Q: An exposed phenylalanine on a helix of dihydrofolate reductase lies at the center of this site, ringed by side chains from a 91-residue minibinder.

The target's sequence is: MYNGRNKVKICHIVAAGLNGEIGKDNKLLCHIPEDLAYFKKMTLGHAVVMGRKTLESLPNKLSRRAVWEVTNRKHDGSRWYNGLHSALYAASGSCYFLNTNKIWIAGGASIYEQTNDIVDEVYLTRIHHEFPDADSFYKIPEGFVFEGYTERTLEHFPEERFLEDKLSLDTWKVTFEKWVRVDSWKNK

The starting binder's is: EPFQLHDYFSKLNEKQIDQYIDFFKKGGISDKNAALFKKYLLKIKGSKDEKDAMRIFQEYRKEKAKLGPFFKSKAELGPFDDVSPKDDLNN

Structure prediction before any mutation:
Amino acid sequence: MYNGRNKVKICHIVAAGLNGEIGKDNKLLCHIPEDLAYFKKMTLGHAVVMGRKTLESLPNKLSRRAVWEVTNRKHDGSRWYNGLHSALYAASGSCYFLNTNKIWIAGGASIYEQTNDIVDEVYLTRIHHEFPDADSFYKIPEGFVFEGYTERTLEHFPEERFLEDKLSLDTWKVTFEKWVRVDSWKNK
Amino acid sequence: EPFQLHDYFSKLNEKQIDQYIDFFKKGGISDKNAALFKKYLLKIKGSKDEKDAMRIFQEYRKEKAKLGPFFKSKAELGPFDDVSPKDDLNN
Repeated sequence: MYNGRNKVKICHIVAAGLNGEIGKDNKLLCHIPEDLAYFKKMTLGHAVVMGRKTLESLPNKLSRRAVWEVTNRKHDGSRWYNGLHSALYAASGSCYFLNTNKIWIAGGASIYEQTNDIVDEVYLTRIHHEFPDADSFYKIPEGFVFEGYTERTLEHFPEERFLEDKLSLDTWKVTFEKWVRVDSWKNK
Repeated sequence: EPFQLHDYFSKLNEKQIDQYIDFFKKGGISDKNAALFKKYLLKIKGSKDEKDAMRIFQEYRKEKAKLGPFFKSKAELGPFDDVSPKDDLNN
């Protein structure tokens, strides 16, 4: 029996270092153009839910998406919803008009944490580098398993500020991972 | 709870309907798509129940399909794609 089209998958999309590092001082840890293009590709035409500070940290506006900002600020007329629950409900409604079945949760750390119990899929860009100065972290929710890669592994040439030597040819391995919640029947 | 078209939009006034559409306009829907969207959101607001709202929504989908892409399209690549001539060579 359908309204079976109301099954909307909640997806985390996140880029993290080896220790789950995602940010410092409300900013991304580094600039990886291929990951920004991956984010665009995966979220294009969809509803995206994120905190205002995370949205403001992006280098470009999110065109061709319906963006549902979560803030603890008082509203000033640009929207009528307040808080994460209201944003998720409005975003699920937008799936009807977008003709999509996924909501993309794009951070920050508090938004990921508050949605860990409802997330169905995680799309993790793993940056194989440690970021010791990070103050924000992502952890794969309990009950999730690695399903596979969604893109080719890439070798990223880091910004000079991360190099010990300006002549270094060292690269960071970057993997595009998909993780899914384990169903109890699949484990048996 | 599953999202209910009737329950949600019947509680919005017309200004709030315009604000809802603005999230899509900021994403770059065309003026024709925005106008069609508003016409049908107002009809859904006036629906009798969820079954009636879903019927109106299906009418909207038929009319939307006649307008072409929902979001304005530019032949732009992602933010790390430079504007180099090699991207133009794919034309």

How are its variants judged?

A: Each is compared with the parent, the best design so far. Every structure and outcome is a computed prediction, with nothing measured.

Q: Binder F57, in helix 4, rests against target Y96 and that central phenylalanine, F97. What does F57A do?

A: The modelled interface holds level, and the parent stays. A57 touches only Y96, but the pose shifts, bringing binder I44 to target F97 and binder R61 to target Y96 and N99, which may compensate.

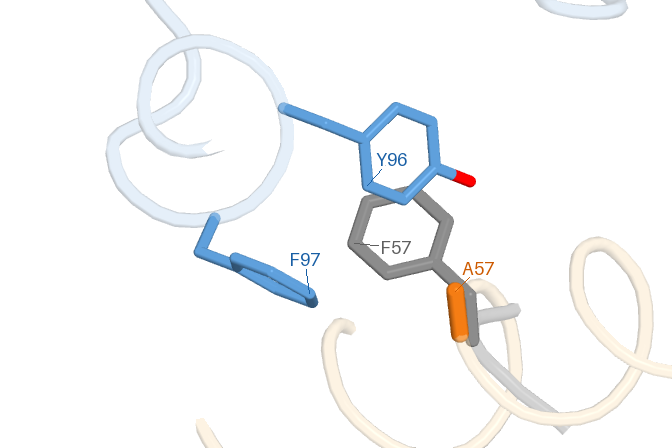
F57A beside target Y96 and F97, with the old side chain gray, the new one orange and target residues blue. Only one of the repeated predictions is pictured each time, with dashes for its possible hydrogen bonds; only those that persist from model to model count as bonds in the text.

Q: In helix 2, binder F23 lies against target W68, W80 and Y81. How does F23Y fare?

A: The modelled interface improves, and this variant becomes the parent. Y23 keeps W68 and Y81 but leaves W80. In the shifted pose, binder Q19 reaches target S78 and binder D82 forms a salt bridge with target R64, so the benefit may be indirect.

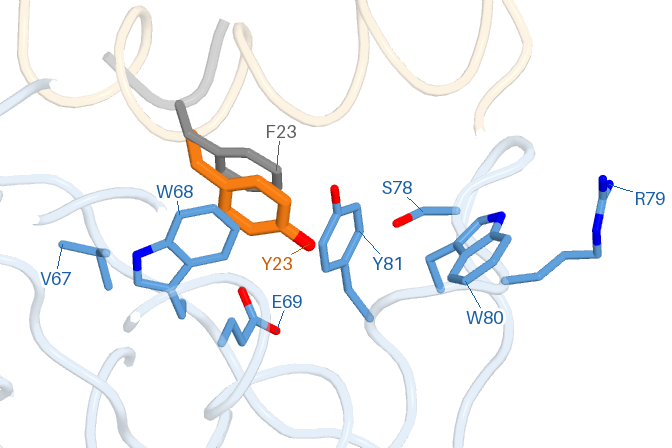
F23Y with target W68, W80 and Y81.

Q: Binder F3, in a loop, covers target Y89, S92, G93 and Y96. What follows from F3Q?

A: The modelled interface deteriorates sharply, so F3 stays. The pose moves, and Q3 hydrogen-bonds to the backbone of Y89 and G93. Those bonds probably cannot repay the loss of a nonpolar ring lying along the target helix.

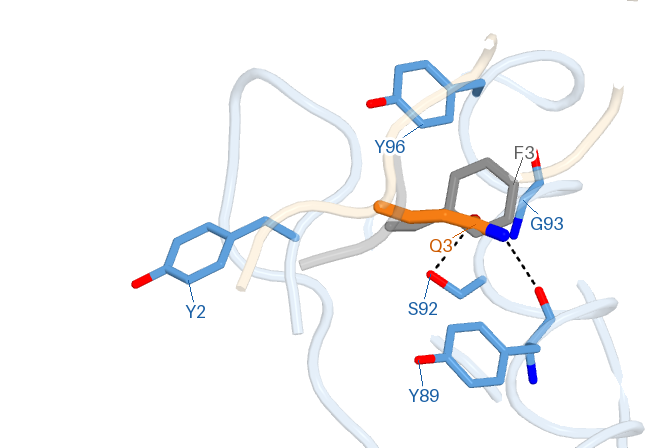
F3Q with target Y89, S92, G93 and Y96.

Q: Binder F37 meets target F97 from helix 3. What about F37L?

A: This step leaves the modelled interface about as good, and is not carried forward. L37 still meets F97 after a shift in pose, suggesting that an aliphatic side chain suffices here.

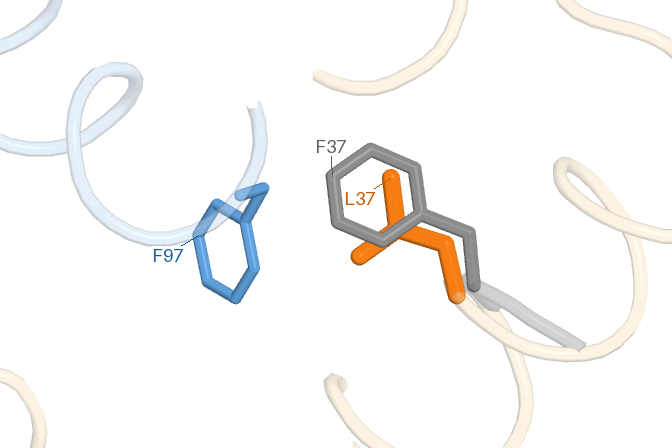
F37L beside target F97.

Q: The binder's loop residue F71 sits against target R64, R65 and L98. What happens with F71W?

A: It improves the modelled interface, making F23Y/F71W the parent. W71 keeps those neighbors and adds target G45, while binder K64 and D82 hydrogen-bond to the backbone of target F97 and S63, respectively. The broader indole likely fills this patch better, and aromatic faces pair well with arginine.

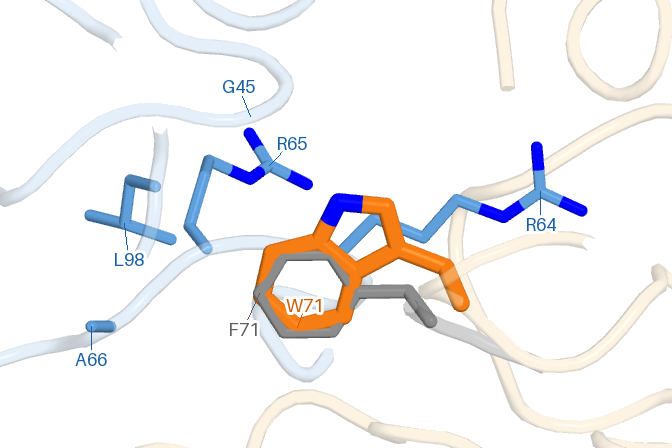
F71W among target G45, R64, R65 and L98.

Q: Binder Y20, in helix 2, touches target W68 and A90 and hydrogen-bonds to the backbone of A90 and S94. How does Y20I compare?

A: The modelled interface deteriorates, and the replacement is dropped. I20 reaches only target W80, the pose shifts, and binder F24 loses target S94 and F97. A short, branched side chain seems unable to span the space the ring occupies.

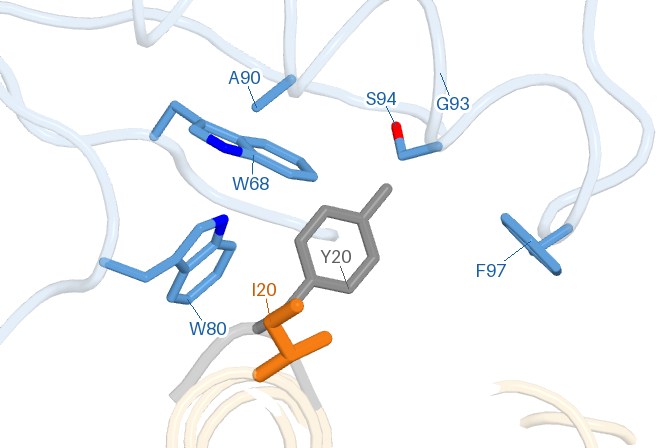
Y20I with target W68, W80, A90 and S94.

Q: In this parent, binder F3 contacts target Y89, G93 and Y96. What does F3S give?

A: A deterioration of the modelled interface, so the parent stands. S3 only grazes Y96 in an altered pose, though binder D7 gains a hydrogen bond to target Y89. As with glutamine, the missing hydrophobic ring is the likely cost.

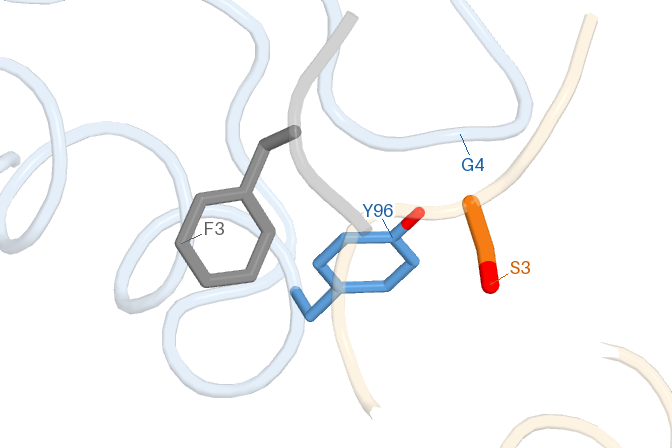
F3S near target G4 and Y96, with the old binder laid onto the new pose.

Q: Binder Y60 leans on target F97 from helix 4. Does Y60W change things?

A: The modelled interface is comparable, and Y60 remains. W60 also leans on F97. Gains elsewhere, such as binder Y20 meeting F97, may cancel losses such as binder K64's hydrogen bond to that residue's backbone.

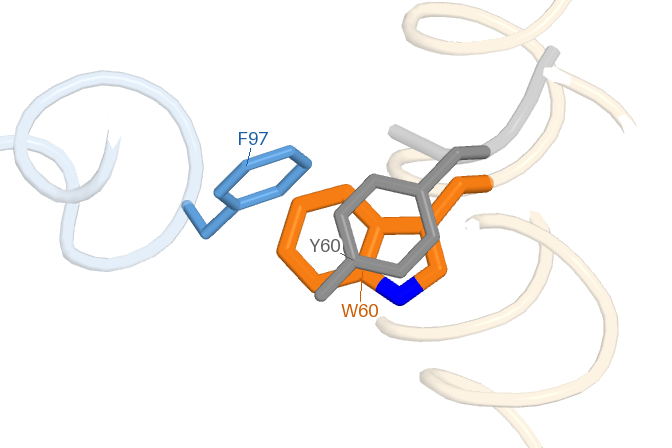
Y60W beside target F97.

Q: Binder W71 lies across target G45, R64, R65 and L98. Where does W71E lead?

A: The modelled interface deteriorates greatly, so tryptophan is kept. E71 finds no lasting contact, the pose changes, and binder D82 loses its salt bridge to target R65. Despite the arginines, this spot appears to need a broad ring more than an opposite charge.

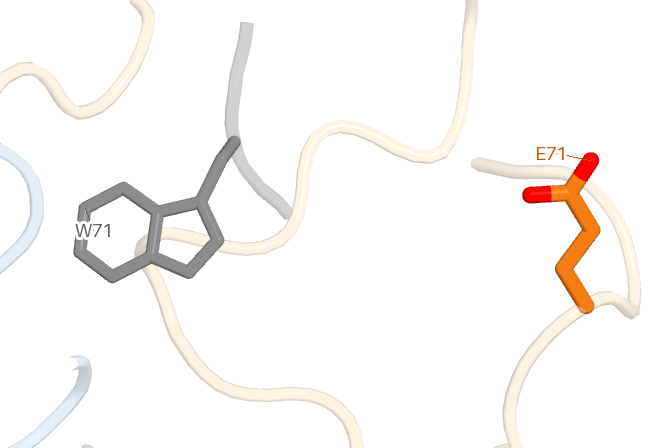
W71E, with the old binder laid onto the new pose and no target residue close enough to draw.

Q: Y20F removes the hydroxyl from the binder tyrosine that touches target W68 and bonds to the backbone of target A90 and S94. What is the result?

A: Little changes in the modelled interface's quality, and the parent is retained. F20 lacks the hydrogen bonds but nestles against target W68, W80, S94 and F97. Taken with Y20I, this suggests the ring matters more than the hydroxyl.

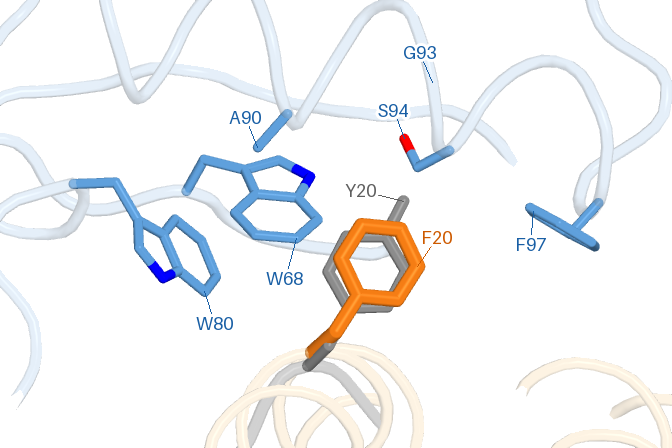
Y20F with target W68, W80, S94 and F97.

Q: Binder V83, in a loop, touches target S63 and R64. How does V83D turn out?

A: The modelled interface neither improves nor deteriorates appreciably, so valine stays. D83 forms salt bridges with target K40 and R64, but such pairs may only repay the cost of stripping water from the charges.

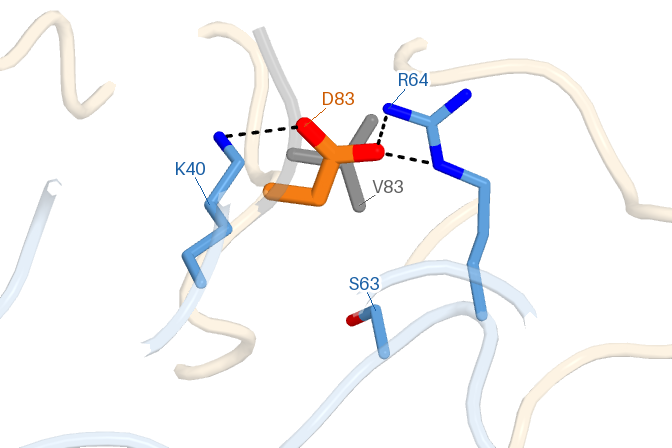
V83D with target K40, S63 and R64.

Q: Binder R61, in helix 4, has no stable partner on the target in this parent. What comes of R61Q?

A: The modelled interface stays much the same, and the step is not adopted. Q61 has no stable partner either, which probably explains the indifference.

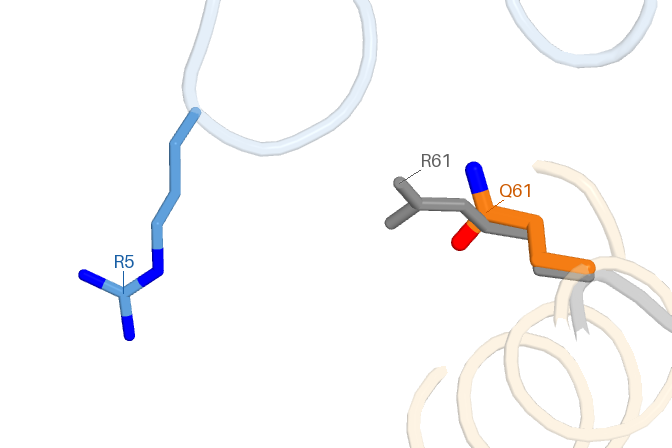
R61Q near target R5.

Q: Binder Q58, on the same helix, also lacks a persistent target contact. And Q58N?

A: That replacement is neutral for the modelled interface, leaving the parent in place. N58 merely brushes target R5, presumably too lightly to matter.

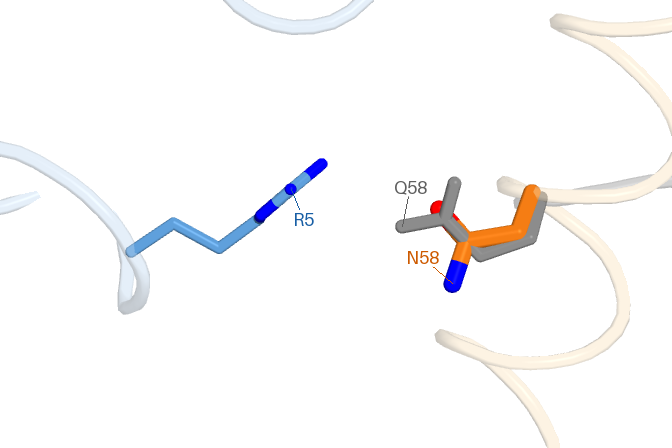
Q58N near target R5.

Q: V83R puts a positive charge where the binder's valine meets target S63 and R64. What is its effect?

A: The modelled interface comes out about even, and V83 is kept. R83 only skims target N60. With valine, aspartate and arginine faring alike, this position seems to contribute little.

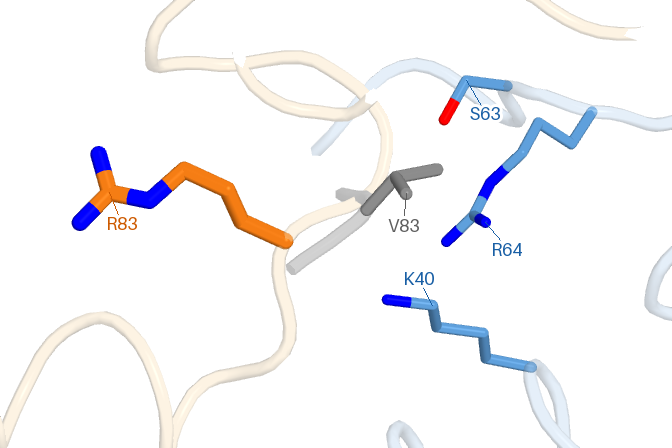
V83R with target K40, S63 and R64.

Q: Binder Y23 rests on target W68 and Y81. What does Y23P do within helix 2?

A: The modelled interface improves, and proline is carried forward. P23 fits against target A66 and W68, binder Q16 meets target W80, and the backbone of binder Q19 hydrogen-bonds to target Y81. Proline often strains helices, and the contacts do not fully explain the gain. Both tyrosine and proline give up the original phenylalanine's contact with W80, perhaps letting the neighboring part of the helix settle better.

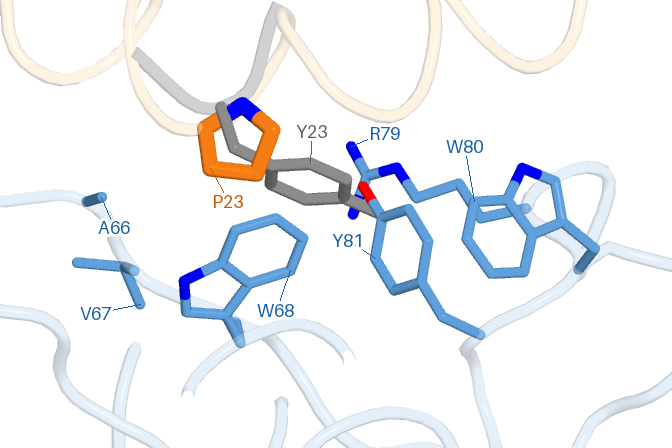
Y23P with target A66, W68, W80 and Y81.

Q: Which design ranks highest overall?

A: The one carrying F23P/F71W relative to the start. Its modelled interface is greatly improved over the starting one and is predicted with confidence.

Its sequence is: EPFQLHDYFSKLNEKQIDQYIDPFKKGGISDKNAALFKKYLLKIKGSKDEKDAMRIFQEYRKEKAKLGPFWKSKAELGPFDDVSPKDDLNN

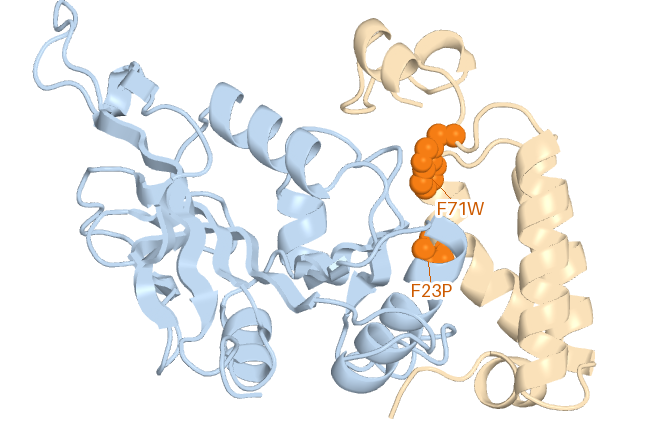
The whole final complex, with the target pale blue, the binder pale orange and the side chains that differ from the start as orange spheres.

Q: What does this target want from a binder?

A: The predictions favor a hydrophobic cup around target Y96 and F97, built from binder residues including L5, F9, F24, F37, L41, F57 and Y60. The cup tolerates individual changes in size at 37, 57 and 60.

Around it, they favor aromatic side chains on the binder: phenylalanine at 3 along target Y89, G93 and Y96; tyrosine or phenylalanine at 20 near target W68 and S94; and tryptophan at 71 against target G45, R64, R65 and L98. At binder position 23, beside target W68, proline does best of the residues tried.

They argue against polar replacements at binder position 3, isoleucine at 20 and glutamate at 71. Changing the charge at 61 or 83, or shortening the side chain at 58, brings no clear predicted benefit, even where new salt bridges form.